A binder for this site on a bacterial fibronectin type-III domain-containing protein has to cover a small hydrophobic patch on exposed strands while accommodating the arginines around it. Burying nonpolar surface is generally favorable, but burying a charge without a partner is costly. Every structure and outcome here reflects a computational prediction of the interface, and none is a laboratory measurement.

Target sequence: MNRLILTLAMTATMAALFLPNRAAAQVPPPAKRAKHVRIVEAPQVEMSTDHLTIIRWTTNNPGGSDEHYGVVQYGTDPKDLNKTAKSPIRLNQGHAHTTFRVRVDELEPQTTYYYRVATEESGGRRDPLKSPISKFITPGPGERIPASPQRGRGVQPIARQ

Starting design, a 63-residue helical minibinder: MISRRKLDEMLMVYNAAIPDYGSAEVLKNFTKEELERRAAQMNFTFSEEEIKELLEAINSYKQ

Computed backbone of the complex, before any changes:
Amino acid sequence: MNRLILTLAMTATMAALFLPNRAAAQVPPPAKRAKHVRIVEAPQVEMSTDHLTIIRWTTNNPGGSDEHYGVVQYGTDPKDLNKTAKSPIRLNQGHAHTTFRVRVDELEPQTTYYYRVATEESGGRRDPLKSPISKFITPGPGERIPASPQRGRGVQPIARQ
Amino acid sequence: MISRRKLDEMLMVYNAAIPDYGSAEVLKNFTKEELERRAAQMNFTFSEEEIKELLEAINSYKQ
């Protein structure tokens, strides 16, 4: 490769790093943290298997750090939610609401789990959200269930098995 | 030879991406970026081949 071609490639790379089309498209300043975070759509199971469950809920946008976690505290005893699941999310600044989905894993089949939801910034700072305790029951071995009546339709799953 | 675990994960992302029964929303063009965002939100990791398969399945969905 001649020196002219290499120089142009390096210059273009540096220019891309410092030009307006770079990650500086993250231009908006961090959103102001919401004084109150409230549930807009109640926590519910989106889909469940005998070992794995997705919990979905919606809040007003918590603001603060763009990088957040949905948090589910859960257990088999409603008086002792001793397990925690977290799933990352990047907040969409400017949107009024944020939908969280959290994977709750390593579950036992045909077992009742109790849970509550929370949200937090990637640094661990909890958002000011109060959530009641909810529950779900895992299906039997090898079974799957839809999260809601609207998900009970005969939608064709991926038939790769 | 897809494992049962991986199939469950793919179905969960698929189910999250398609509109609910009776929804007025019509899924037209689901992008790889949107799929990866949904997968990350559920803490799932997919190979490039699995991503391609999911995108094809999602974008083939009709109401």

At the start, the binder's M12, M42 and F44 together cover the target's M47, L52 and I54. Nearby, the binder's R5 and D8 form salt bridges with the target's D105 and R144, respectively.

## Trial 1: D8Y+I18K+Y21D

With D8Y+I18K+Y21D, all in helix 1, the modelled interaction gets much weaker. D8 lies against the target's T49 and pairs with its R144, while Y21 and, marginally, I18 touch its R153. The variant cannot be placed reliably. Tyrosine cannot keep the salt bridge, which is a plausible cost, but the mutations are not tested separately.

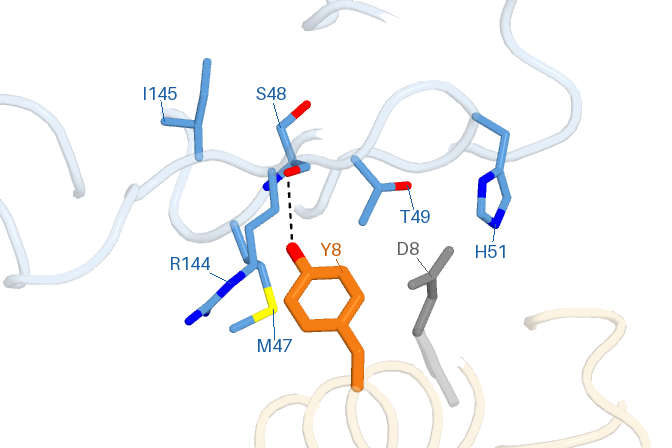
D8Y near the target's T49 and R144, with the old side chain gray, the new one orange and target residues blue. In every panel, a dashed line is a polar contact in that particular model; the discussion ignores those that don't recur across predictions.

## Trial 2: R38Y+N43I

R38Y+N43I weakens the modelled interaction sharply. R38, in helix 3, sits near the like charge of the target's R101. N43, in the following loop, hydrogen-bonds to the backbone of the target's K86 and uses its own backbone to bond with the target's R103. No dependable binding mode emerges. Isoleucine has no polar side chain to offer K86, which may outweigh any relief of repulsion.

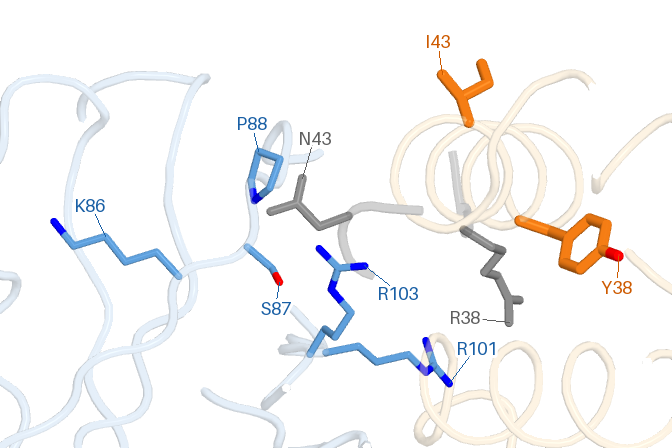
R38Y+N43I laid onto the earlier design's pose, with the target's K86, R101 and R103.

## Trial 3: Q41D

Q41D makes the modelled interaction weaker. This helix 3 glutamine rests on the target's R101 and hydrogen-bonds through its backbone to the target's S87. Aspartate might seem a natural partner for arginine, yet the variant's placement is uncertain. Its charge may be poorly positioned to repay the cost of shedding water.

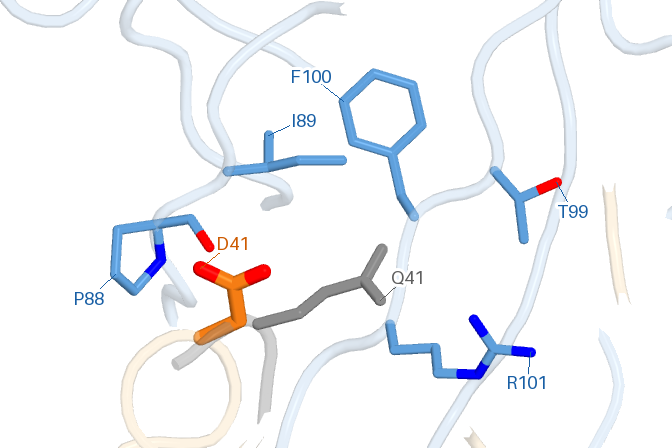
Q41D beside the target's P88, T99 and R101.

## Trial 4: A57Y

After A57Y, the modelled interaction is weaker. A57, in helix 4, has no regular contact with the target, and the tyrosine variant has no trustworthy pose, so contacts do not explain the loss.

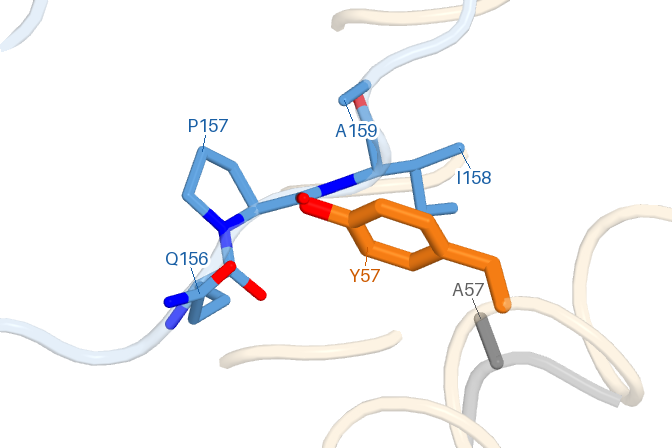
A57Y laid onto the earlier design's pose, near the target's P157 and I158.

## Trial 5: Y14R

Y14R strengthens the modelled interaction and becomes the best design so far. The helix 1 tyrosine makes no lasting target contact, whereas arginine grazes the target's P149 and Q150. A flexible, polar side chain may suit this loop edge, though such light contact is a thin explanation. Elsewhere, the binder's R4 loses its hydrogen bond to the backbone of the target's G142.

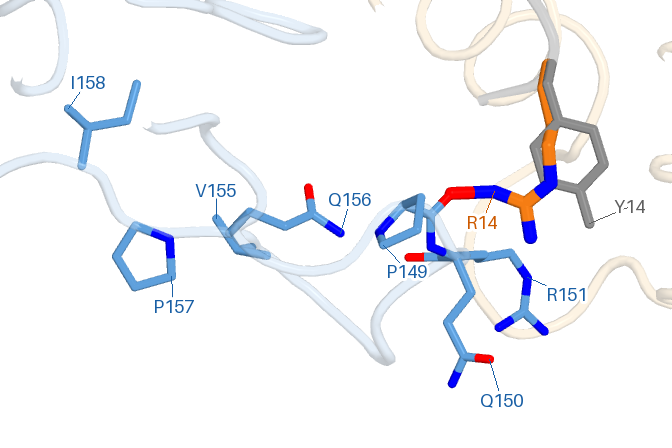
Y14R alongside the target's P149, Q150 and R151.

## Trial 6: L11M+Y21L+Q63V

The mutations L11M+Y21L+Q63V leave the modelled interaction far weaker than in the Y14R design. L11 sits against the target's M47 and R144, Y21 brushes its R153, and the terminal Q63 has no consistent partner. The variant's position is unresolved. Disturbed packing at L11, the most engaged of these residues, is one possible cause.

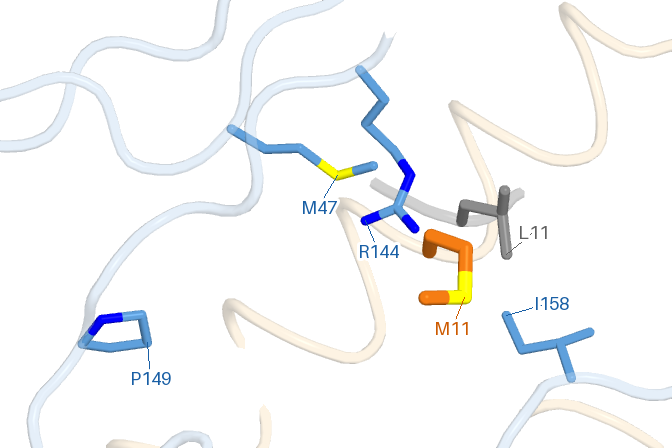
L11M near the target's M47 and R144.

## Trial 7: L7M+R14Y+Q41D

Under L7M+R14Y+Q41D, the modelled interaction weakens. L7 only skims the target's R144, and R14 its P149 and Q150, while Q41 now hydrogen-bonds with the target's S87, T99 and R101. No convincing pose results. The loss fits earlier trials, since this variant reverses Y14R and repeats Q41D, and the effect of L7M remains unknown.

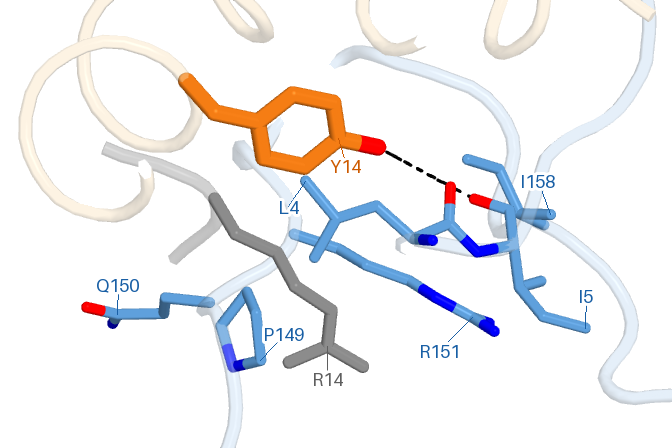
R14Y near the target's P149 and Q150.

## Trial 8: M10L

M10L yields a weaker modelled interaction. M10, in helix 1, does not consistently reach the target, and the leucine variant is not placed with confidence. No lost contact at this position accounts for the result.

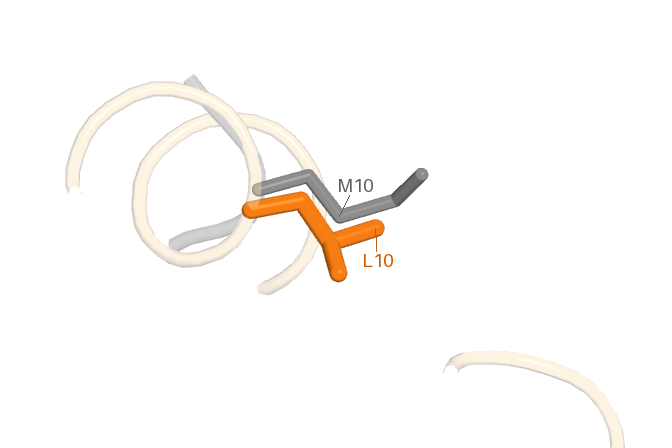
M10L, with no target residue close enough to draw.

## Trial 9: R5Y+D20V+A40R

With R5Y+D20V+A40R, the modelled interaction loses a great deal of strength. R5 pairs with the target's D105, while D20 and A40 lightly touch its R151 and P88, respectively. The variant has no well-defined pose. Losing the salt bridge may contribute, as may removing an acid and adding an arginine near an already basic surface.

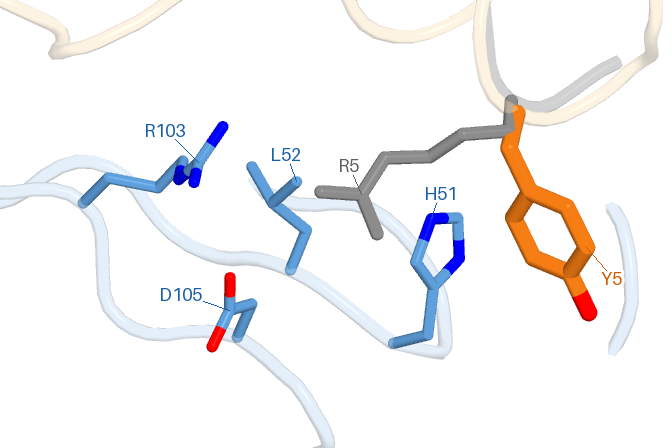
R5Y facing the target's R103 and D105.

## Trial 10: I18V+P19I+Q41S

I18V+P19I+Q41S makes the modelled interaction much stronger, and all three mutations carry forward. Position 18 has no persistent target contact before or after. P19 just reaches the target's R151, whereas I19 packs against its E46. S41 gives up glutamine's hydrogen bonds and only grazes the target's S87, P88 and R101.

The binder also shifts. Its R4 regains the bond to the target's G142 and loses a salt bridge to the target's D50, while its D8 moves away from that same acid. Replacing proline may free the end of helix 1, and a small, neutral serine may let helix 3 settle differently, but no single mutation can take the credit.

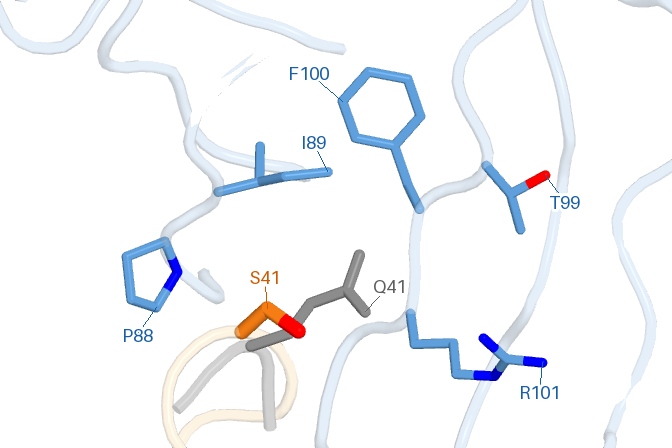
Q41S next to the target's P88, T99 and R101.

## Trial 11: A16L

The modelled interaction becomes far weaker with A16L. This helix 1 alanine lies against the target's R101, and with leucine no reliable arrangement is found. The likely reason is that there is room here for a methyl group and little more.

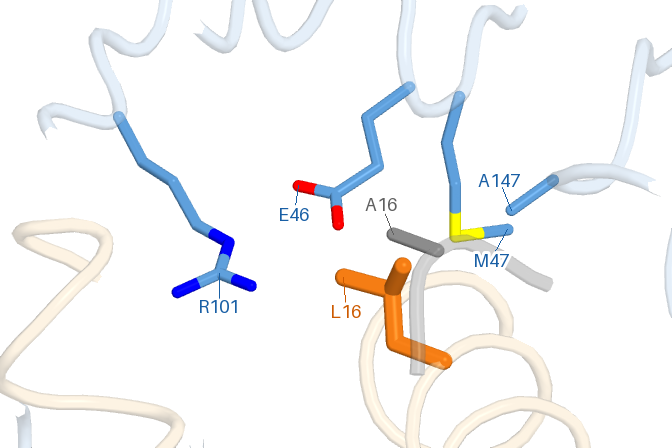
A16L near the target's M47 and R101.

## Trial 12: R5K

R5K greatly weakens the modelled interaction. Arginine forms a salt bridge with the target's D105 despite the like charge of the target's R103 nearby, whereas lysine makes only glancing contact with D105. Since the charge is unchanged, arginine's reach and broad hydrogen-bonding group probably matter.

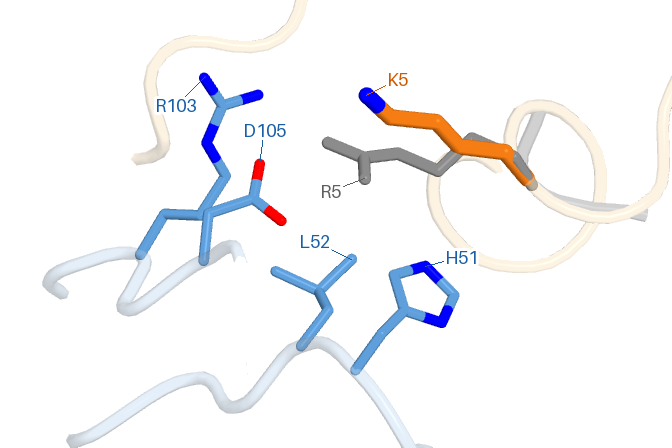
R5K with the target's R103 and D105.

## Trial 13: L7Q

L7Q gives a stronger modelled interaction and joins the best design so far. The helix 1 leucine brushes the target's R144, and glutamine keeps no regular target contact. A polar residue may suit this peripheral position, but no new contact explains the gain.

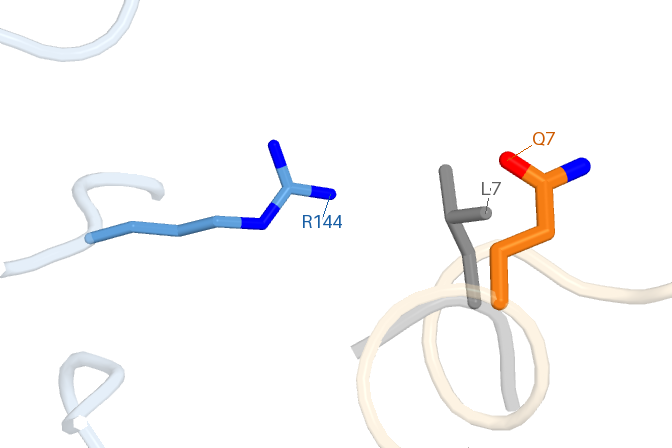
L7Q near the target's R144.

## Trial 14: M10L

Tried on the updated design, M10L again weakens the modelled interaction. Neither side chain holds a target contact, but the binder shifts and its L11 loses packing against the target's R144. This suggests that position 10 acts indirectly, through the seating of helix 1.

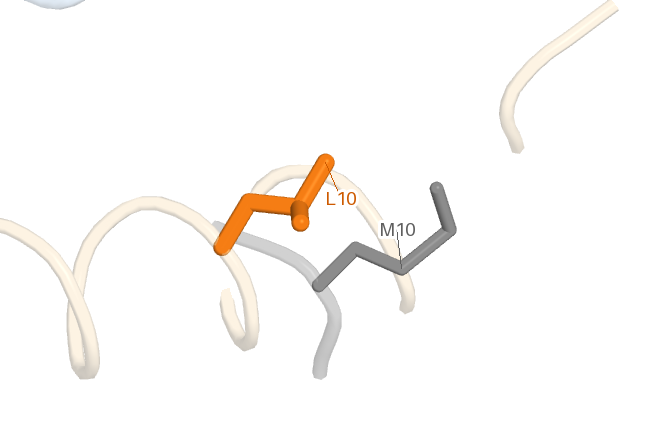
M10L, with no target residue within drawing range.

## Trial 15: R4Q+R5K+A16L

For R4Q+R5K+A16L, the modelled interaction is much weaker. R4 bonds to the backbone of the target's G142 and touches its Q161, R5 pairs with its D105, and A16 rests on its R101. The variant's binding mode is unclear. R5K and A16L each cause a large loss alone, so little can be learned about R4Q.

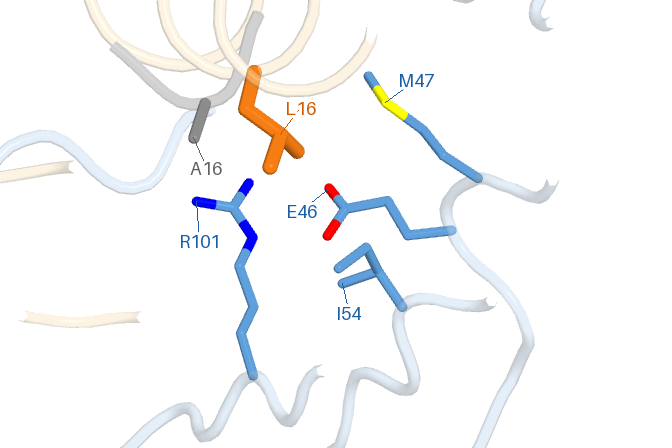
A16L among the target's M47, I54 and R101.

## Trial 16: V26I

V26I leaves the modelled interaction essentially unchanged, and valine stays. Neither residue at this helix 2 position makes sustained target contact, consistent with an extra methyl group having little effect.

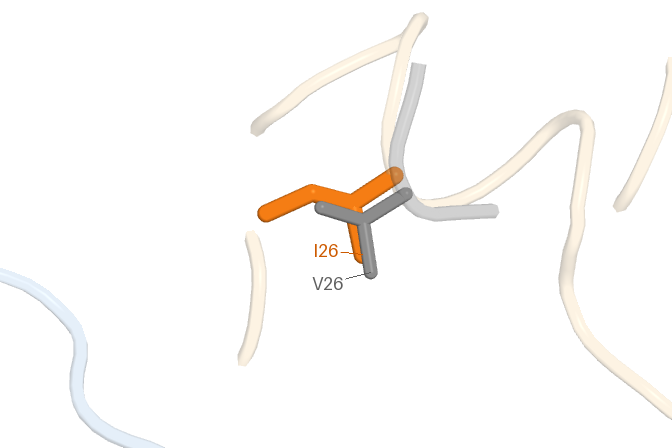
V26I, with no target residue near enough to show.

## Trial 17: R38Q+I58V

With R38Q+I58V, the modelled interaction gets stronger, and both mutations are kept. Glutamine lightly touches the target's R101 without the like charge that arginine brings, while position 58 stays out of steady contact. The binder shifts so that its Y21 meets the target's I158, its V26 meets the target's R160, and its E34 forms a salt bridge with R160. Relief of repulsion is a reasonable inference, although I58V may contribute.

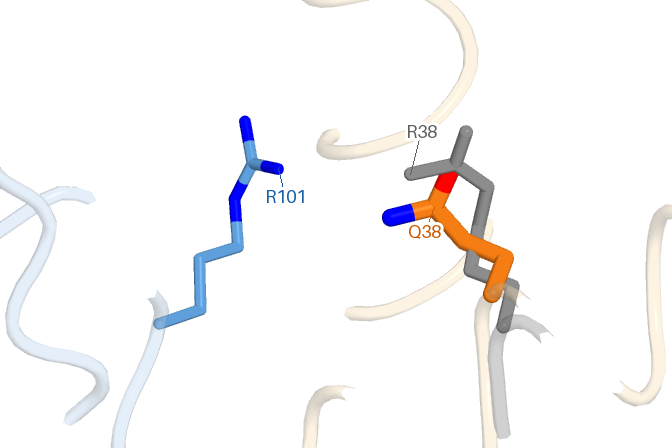
R38Q beside the target's R101.

## What the predictions favor

The best design overall comes from trial 17 and carries L7Q+Y14R+I18V+P19I+R38Q+Q41S+I58V. Its modelled interaction is much stronger than the starting design's, and its interface is predicted with confidence.

Final design: MISRRKQDEMLMVRNAAVIDYGSAEVLKNFTKEELERQAASMNFTFSEEEIKELLEAVNSYKQ

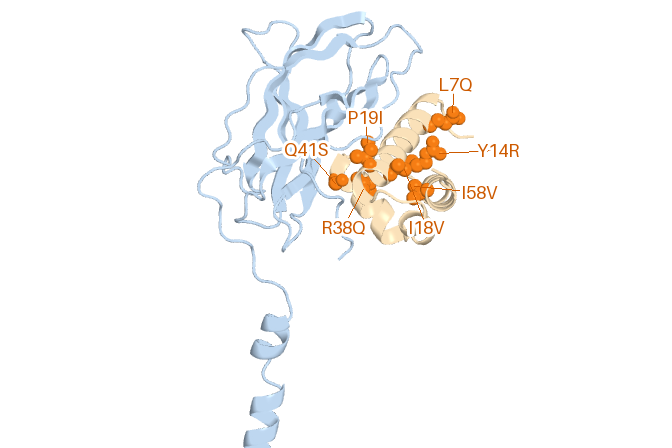
The final complex, with the target pale blue, the binder pale orange and side chains that differ from the start as orange spheres.

The predicted interface centers on hydrophobic binder residues: L11 and M12 on the target's M47, and M12, M42 and F44 around its I54 and L52. The last three are never mutated, so their role rests on contacts alone. Around them, the binder's D8, D20 and E34 supply acids for the target's R144, R101 and R151, and R160, respectively. The binder's N43 bonds to the target's K86 and R103, while its I19 and Y21 pack against the target's P149 and I158.

The clearest single-mutation preferences are for arginine at binder position 5, facing the target's D105, and a small alanine at 16, against its R101. The predictions also favor keeping M10 and placing polar residues at 7 and 14. Neutral Q38 and S41 near the target's R101 and isoleucine at 19 appear suitable, though each succeeds only in combination. They argue against lysine at 5, leucine at 10 or 16, aspartate at 41 and tyrosine at 57.